The target is an RNA polymerase sigma-70 subunit from Cytophagales, or possibly one domain of it: MHQTDDTYLIEQILAGNNRAFGDLVDKYQVRVFNFVLNILRNEEDAYEVVQDTFLKVHKSLNTFRNESKLSTWMLRIAYFACMTRLRKVKPNLVDIDNHSGHLNGNNVNEQSELNDMRSVLTKAMDQLSDDEKGIVTLFYYNEQSIKEICEITGLTDSNVKIILHRSRKKLNQALLKMGITEWAS

The starting design is a 64-residue minibinder: NKKKKKKKKKIFKIEIGMSEIKNLYTMVIMAAEDGQISEKQFKEASKKLEKLFKELEAALKAVQ

This is the structural model for those sequences.
Amino acid sequence: MHQTDDTYLIEQILAGNNRAFGDLVDKYQVRVFNFVLNILRNEEDAYEVVQDTFLKVHKSLNTFRNESKLSTWMLRIAYFACMTRLRKVKPNLVDIDNHSGHLNGNNVNEQSELNDMRSVLTKAMDQLSDDEKGIVTLFYYNEQSIKEICEITGLTDSNVKIILHRSRKKLNQALLKMGITEWAS
Amino acid sequence: NKKKKKKKKKIFKIEIGMSEIKNLYTMVIMAAEDGQISEKQFKEASKKLEKLFKELEAALKAVQ
Repeated sequence: MHQTDDTYLIEQILAGNNRAFGDLVDKYQVRVFNFVLNILRNEEDAYEVVQDTFLKVHKSLNTFRNESKLSTWMLRIAYFACMTRLRKVKPNLVDIDNHSGHLNGNNVNEQSELNDMRSVLTKAMDQLSDDEKGIVTLFYYNEQSIKEICEITGLTDSNVKIILHRSRKKLNQALLKMGITEWAS
Repeated sequence: NKKKKKKKKKIFKIEIGMSEIKNLYTMVIMAAEDGQISEKQFKEASKKLEKLFKELEAALKAVQ
């Protein structure tokens, strides 16, 4: 495992250096936020889950054994935080206005091209089950191996492969249905 | 200090946008590999994604 860049940060954090933890957050926050956002597709939920993830990383760092990449270990914490969040959300109780809040003036960037791209991403990911969202994001976007995904999720190698195959078909169909080529033209 | 926080938030949002473009580009590549979109459609989508990514790169440099 090539984790020499993180070794010093880990040592400093365990020694009580709060600035070193801030440096860890700065290094990984985009990766963790993107991972969480791909699964939850809701910015407010993503900010909460990411905060919870880094709090748990801070509390649990002394248990990290260098048996995996630090990024893989942190993504495991984020994955379960996402799954917990998804189980607590009940579709009948969830107001559609929370989802449409992405259309409010809280959008600091009013670039229509970026917002259209985000809509395509959201609609495509919404075709996937919770497990499929997680597995696709781990494999294609975070470059985790099948073995690492099994370690993160607790799923079997066969299940991960089946999920990846099914998810790829769903994503292809979703992109076609939602007019990715019309967006691009 | 307040100015520093606004700058960090802008950088973070730009970097998230760049990551999202990469995710969509991966989906477009998969669709092309699986024969679900034509070579012309792939080229058009790729060109637009590359342009958007370059715009965000420029915005990132301007903030820094």

The site is mostly helical. The binder's first helix runs from a hydrophobic patch at the target's Val30 and Phe33, past Arg118 and Leu121, to Tyr141, Arg168 and Leu175. Its second helix lies against the target's Leu114 and Trp183.

The structures and effects on binding described here all come from computational prediction, and none has been measured. Each variant is built on the running best, initially the starting design, and compared with it.

## Binder positions 20 and 21

What happens with leucine in place of Glu20 and methionine in place of Ile21? The variant ranks worse. Leu20 still touches the target's Arg118 and Leu121, but cannot form the glutamate's salt bridges to Arg41 and Arg118. Met21 meets the target's Met117 just as isoleucine does. The lost charge pairing is the likelier cause, though the substitutions are not tested separately.

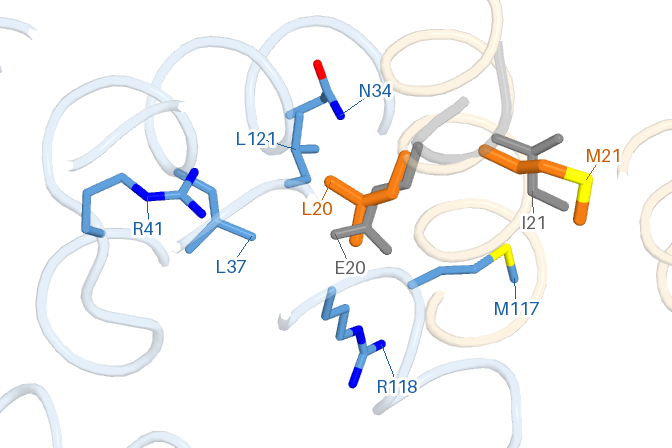
Leucine in place of Glu20 and methionine in place of Ile21 near the target's Arg41, Met117 and Arg118, with old side chains gray, new ones orange and target residues blue. Throughout, dashed lines are the polar contacts of just the one model drawn; some don't hold up in repeat predictions, and the text doesn't count them.

## Binder positions 34 and 41

How does the design fare with tyrosine in place of Asp34 and asparagine in place of Gln41? The pair is computed to be unfavorable. Asp34 forms a salt bridge with the target's Arg168 and a hydrogen bond with Asn172. Tyrosine hydrogen-bonds to the arginine but brings no charge, and the binder's Glu33 loses its own bridge to Arg168. Asn41 gives up only a faint contact with the target's Thr181.

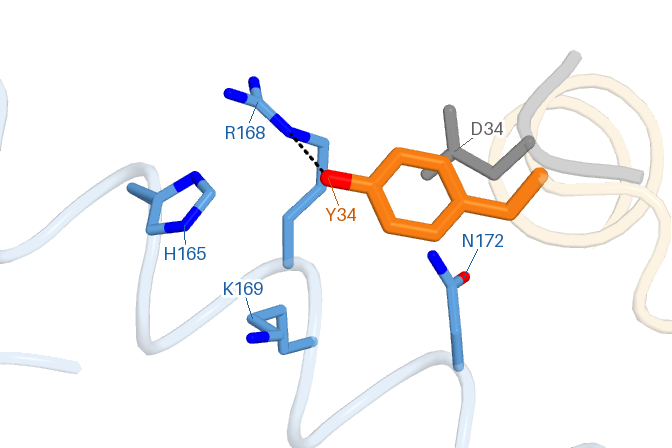
Tyrosine in place of Asp34, with the target's Arg168 and Asn172.

## Binder positions 16 and 20

What about valine in place of Ile16 and tyrosine in place of Glu20? This variant ranks far worse. The prediction cannot place the binder reliably, so there are no new contacts to interpret. Valine shortens a side chain that rests on the target's Val30 and Phe33, while tyrosine puts a bulky neutral ring where an acid pairs with arginines. Either or both could be responsible.

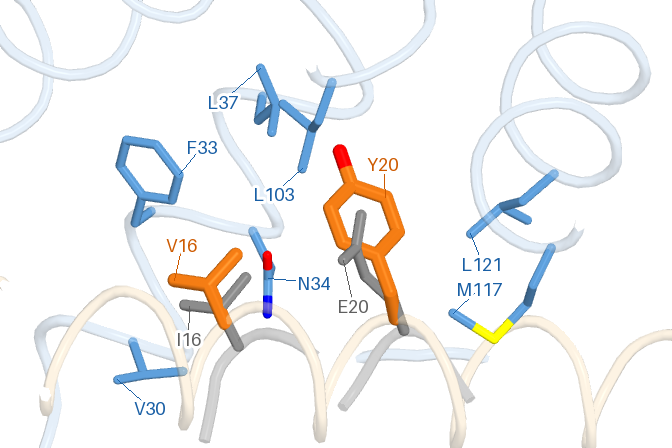
Valine in place of Ile16 and tyrosine in place of Glu20, with the target's Val30, Phe33 and Leu121.

## Binder positions 33 and 52

How does the interface respond to arginine in place of both Glu33 and Leu52? The computed effect is unfavorable. Reversing the charge at 33 ends the salt bridge with the target's Arg168 and leaves no lasting contact. Arg52 leaves the target's Glu113 and Leu114 for Met117, plausibly a poor neighbor for a charged group. A few nonpolar contacts appear elsewhere without making up the difference.

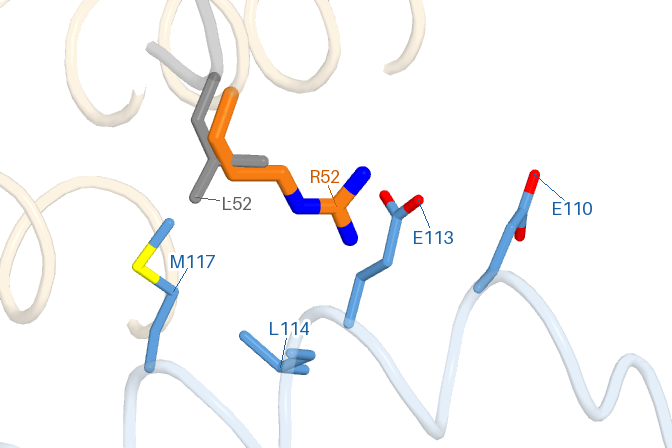
Arginine in place of Leu52, with the target's Glu113, Leu114 and Met117.

## Binder positions 33 and 36

What follows from tyrosine in place of Glu33 and leucine in place of Gln36? The design ranks worse. Tyr33 only grazes the target's Arg168, where glutamate makes a salt bridge. Leu36, in the binder's loop, stays against the target's Asn172 but offers that amide no polar partner. Both substitutions may be too hydrophobic for this polar edge.

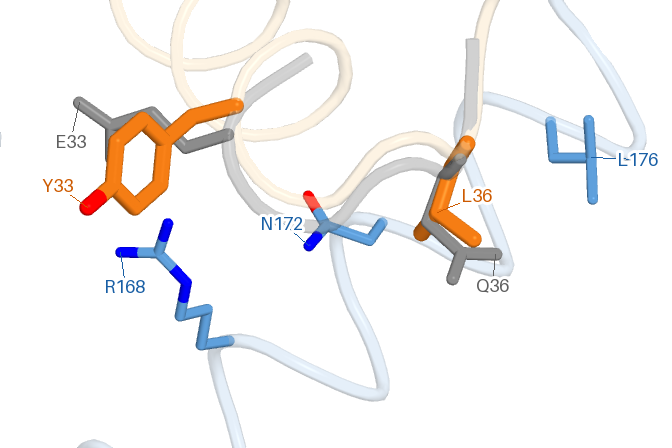
Tyrosine in place of Glu33 and leucine in place of Gln36, with the target's Arg168 and Asn172.

## Binder position 34

What does tyrosine in place of Asp34 do alone? It is computed to be unfavorable. The ring lies against the target's Arg168 and Asn172 and hydrogen-bonds to the arginine, but the aspartate's salt bridge and its hydrogen bond to Asn172 disappear. The binder's Glu33 again loses its bridge too. A small acid seems to suit this spot better than a large neutral ring.

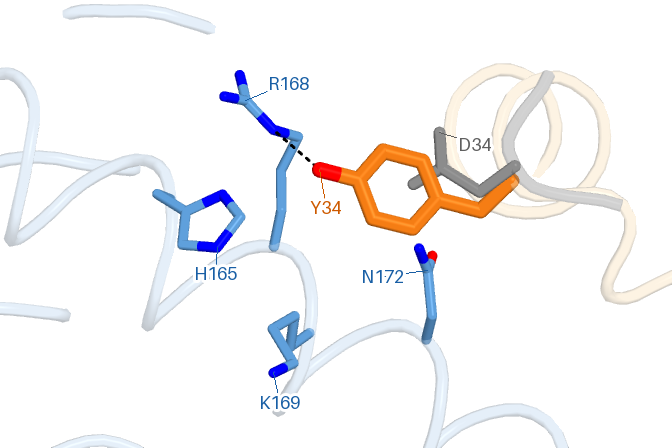
Tyrosine in place of Asp34, with the target's His165, Arg168, Lys169 and Asn172.

## Binder positions 15 and 41

Do glutamine in place of Glu15 and glutamate in place of Gln41 make a difference? The ranking is about the same, and the starting design stays the running best. Gln15 keeps the contact with the target's Val30, and Glu41 sits more firmly against Thr181. Neither position forms a salt bridge before or after, which may explain the indifference to charge.

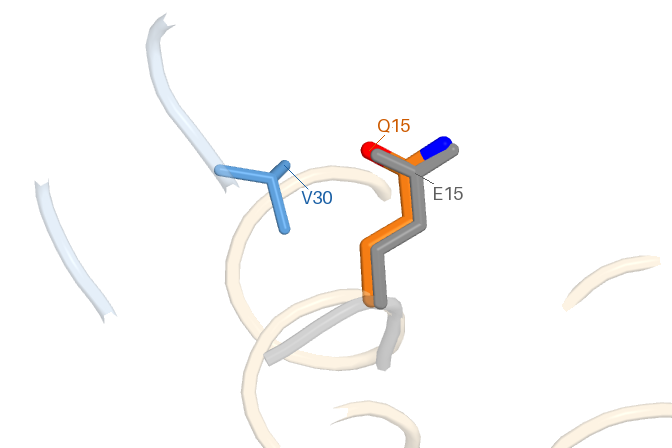
Glutamine in place of Glu15, with the target's Val30.

## Binder position 49

How does isoleucine in place of Leu49 compare? It is computed to be essentially neutral and is not kept. Both side chains lie against the target's Trp183. They have the same size and similar hydrophobicity, and the broad indole ring apparently accepts either branching pattern.

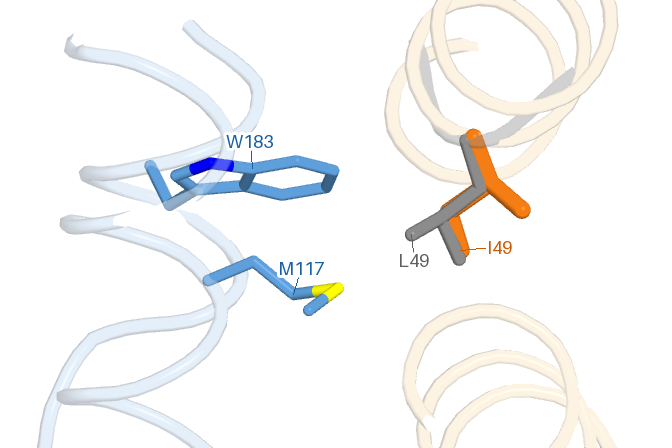
Isoleucine in place of Leu49, with the target's Met117 and Trp183.

## Binder positions 12 and 27

What comes of valine in place of both Phe12 and Met27? The variant ranks worse. Phe12 touches the target's Gln29, Val30, Phe33 and Tyr47, whereas valine reaches only Gln29. Val27 keeps the methionine's contacts with the target's Tyr141 and Leu175. The visible loss is at 12, but valine also favors helices less than either original residue, so both substitutions may contribute.

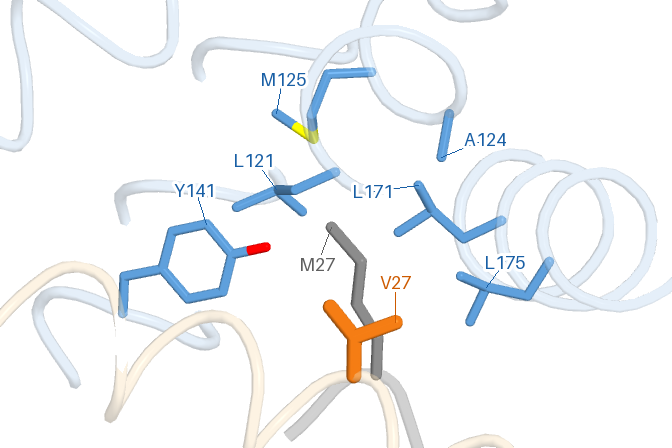
Valine in place of Met27, with the target's Tyr141, Leu171 and Leu175.

## Binder position 16

What is the effect of lysine in place of Ile16? It is computed to be unfavorable. Lysine keeps contact with the target's Phe33 and gains a salt bridge to Glu43, but it leaves Val30 and brings its positive charge close to Arg118. Repulsion and poorer coverage of the hydrophobic patch probably outweigh the new bridge.

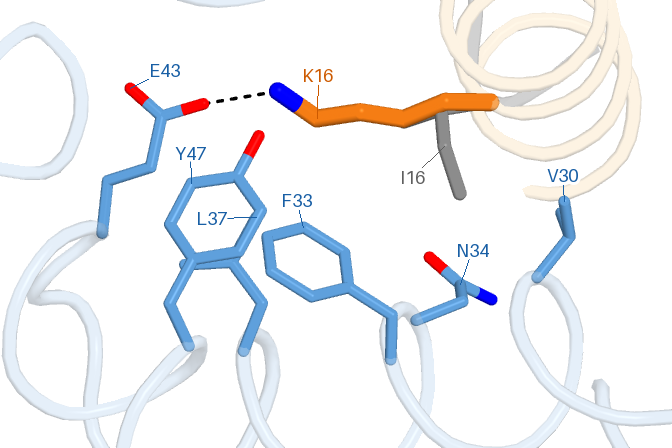
Lysine in place of Ile16, with the target's Val30, Phe33 and Glu43.

## Binder positions 34 and 49

Where do alanine in place of Asp34 and glutamine in place of Leu49 leave the design? It ranks worse. Alanine cannot pair with the target's Arg168 and only brushes Asn172. The polar Gln49 hardly meets the target's Trp183, although the binder's Leu52 now reaches that ring. Each substitution removes a well-matched contact, so their shares cannot be separated.

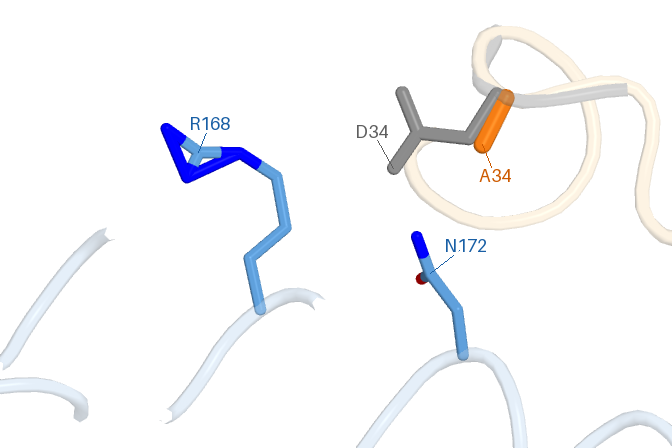
Alanine in place of Asp34, with the target's Arg168 and Asn172.

## Binder position 27

What happens with leucine in place of Met27? The variant ranks better and becomes the running best. Leucine keeps the contact with the target's Tyr141 and trades Leu175 for Leu171. The binder's Met30 also reaches Leu171, and Ile21 meets the target's Leu114, while the binder's Asn23 loses a hydrogen bond. Leucine is less flexible than methionine and more helix-friendly than valine, which may suit this hydrophobic pocket.

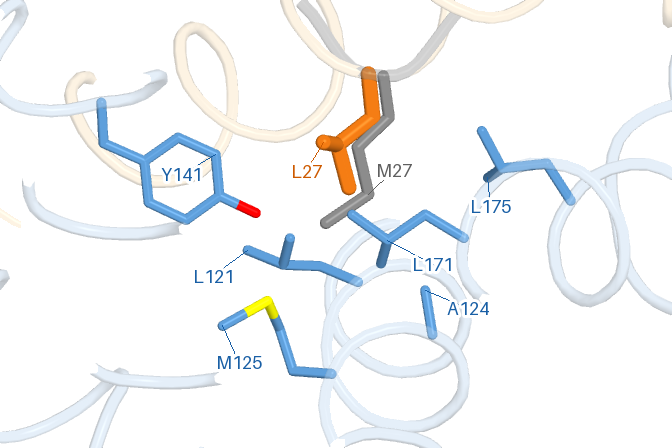
Leucine in place of Met27, with the target's Tyr141, Leu171 and Leu175.

## Binder position 30

With Leu27 carried forward, how does glutamate in place of Met30 fare? It is computed to be strongly unfavorable. Glutamate forms a salt bridge with the target's Arg168 and touches Tyr140, but loses the methionine's contact with Leu171. Further along the helix, the binder's Glu20 and Asn23 slip off the target's Leu121. The likely lesson is that a salt bridge here cannot repay the cost of putting a charge beside a hydrophobic pocket.

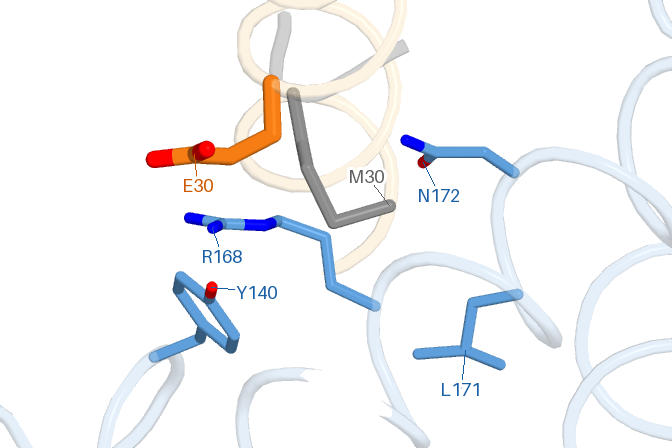
Glutamate in place of Met30, with the target's Tyr140, Arg168 and Leu171.

## Binder positions 21 and 30

And if valine in place of Ile21 accompanies glutamate in place of Met30? This variant also ranks far worse than the running best. Glu30 again pairs with the target's Arg168 and misses Leu171, while the shorter Val21 leaves the target's Leu114 and just skims Met117. Since Glu30 alone produces a large drop, little can be concluded about the valine.

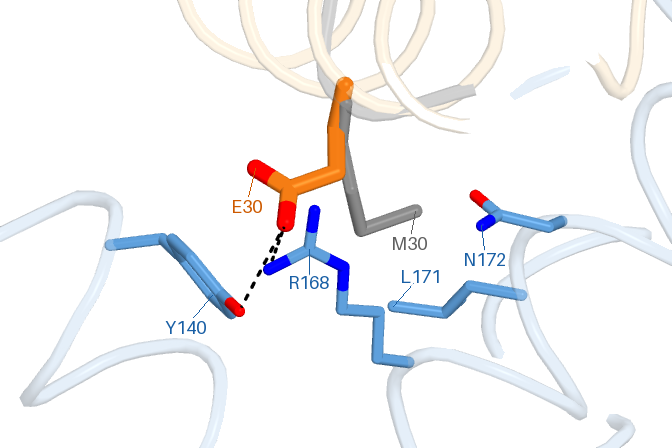
Glutamate in place of Met30, with the target's Tyr140, Arg168, Leu171 and Asn172.

## Binder positions 13 and 27

What do threonine in place of Lys13 and tyrosine in place of Leu27 bring? The computed effect is strongly unfavorable. Thr13 loses the lysine's salt bridge to the target's Glu43. Tyr27 leaves the target's Tyr141 and spreads across Leu121, Val136, Leu171 and Leu175, while the binder's Glu20 and Asn23 lose Leu121. The ring may crowd the pocket and shift the helix, though the missing bridge could matter too.

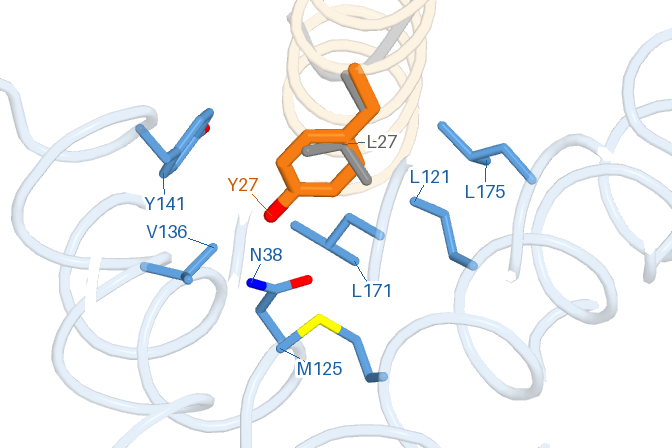
Tyrosine in place of Leu27, with the target's Leu121, Val136, Tyr141, Leu171 and Leu175.

## Binder positions 20 and 31

How do aspartate in place of Glu20 and methionine in place of Ala31 perform? Together they are computed to be favorable, and both enter the running best. Asp20 preserves the salt bridge to the target's Arg118 and the contact with Leu121. Alanine scarcely reaches the target, whereas Met31 extends onto its Leu175, Leu176 and Ile180. Covering this hydrophobic surface is the more evident explanation, but neither substitution is tested alone.

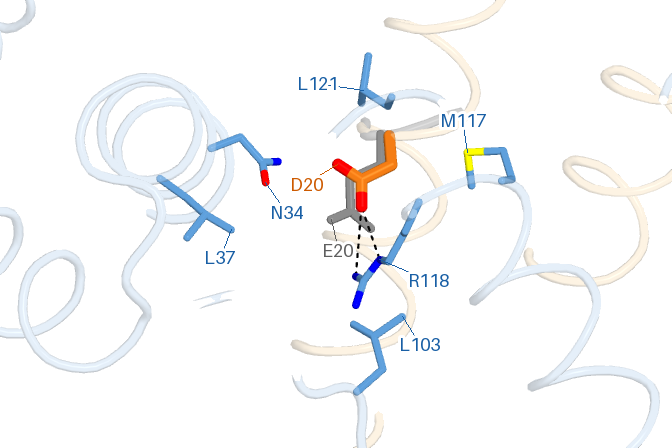
Aspartate in place of Glu20, with the target's Met117, Arg118 and Leu121.

## Binder positions 12 and 17

What results from arginine in place of Phe12 and alanine in place of Gly17? The variant ranks better, and both are kept. Arg12 gives up the target's Gln29, Val30 and Phe33, but lies along Tyr47 and hydrogen-bonds to it. Ala17 rests against the target's Arg118, which glycine hardly reaches, and alanine generally stabilizes a helix. Either could account for the gain, which comes even though the binder's Glu33 loses its salt bridge.

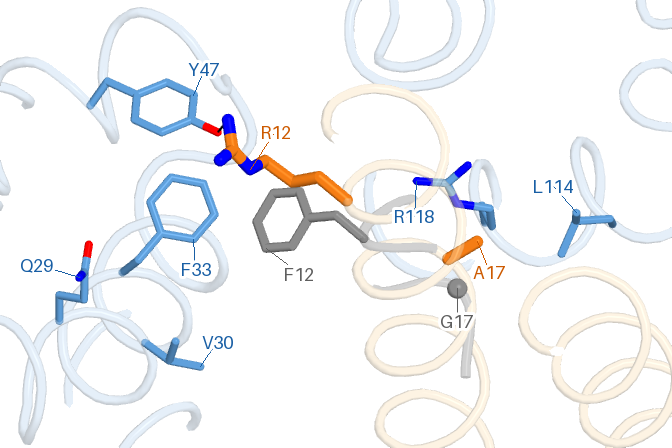
Arginine in place of Phe12 and alanine in place of Gly17, with the target's Phe33, Tyr47 and Arg118.

## What the target wants

The best design overall carries Arg12, Ala17, Asp20, Leu27 and Met31. It ranks far better than the start, and its interface is predicted with confidence.

Its sequence is: NKKKKKKKKKIRKIEIAMSDIKNLYTLVIMMAEDGQISEKQFKEASKKLEKLFKELEAALKAVQ

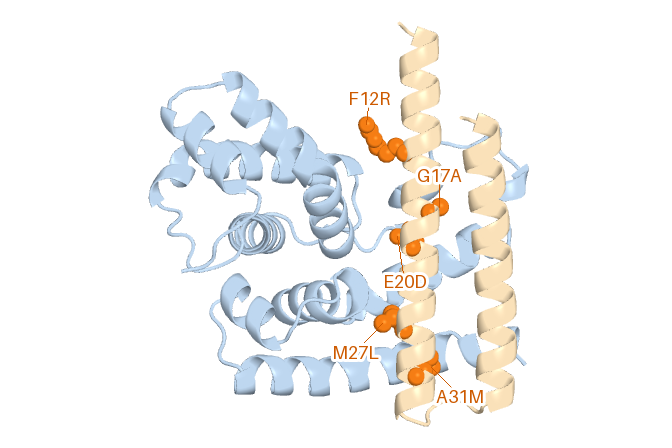
The final complex, with the target pale blue, the binder pale orange and side chains that differ from the start as orange spheres.

The predictions favor a hydrophobic stretch on the binder's first helix, with leucine at 27 and methionines at 30 and 31 covering the target's Tyr140, Tyr141, Leu171, Leu175, Leu176 and Ile180. Acids flank this stretch: the binder's Asp20 pairs with the target's Arg41 and Arg118, and Asp34 with Arg168 and Asn172.

Earlier in that helix, the predictions favor isoleucine at 16 against the target's Phe33 and, as a pair, arginine at 12 and alanine at 17. The binder's Lys13 bridges to the target's Glu43. On the second helix, leucine or isoleucine at 49 suits the target's Trp183, and Leu52 covers its Leu114 and Met117. Binder positions 15 and 41 appear tolerant of swaps between acid and amide.

The clearest things to avoid are glutamate at 30, lysine at 16 and tyrosine at 34, each computed to be unfavorable alone. Paired substitutions also argue, less firmly, against removing the acid at 20, placing tyrosine at 27, or putting polar residues at 49 and 52. On this target, a new salt bridge is not predicted to pay off where it displaces a good hydrophobic contact.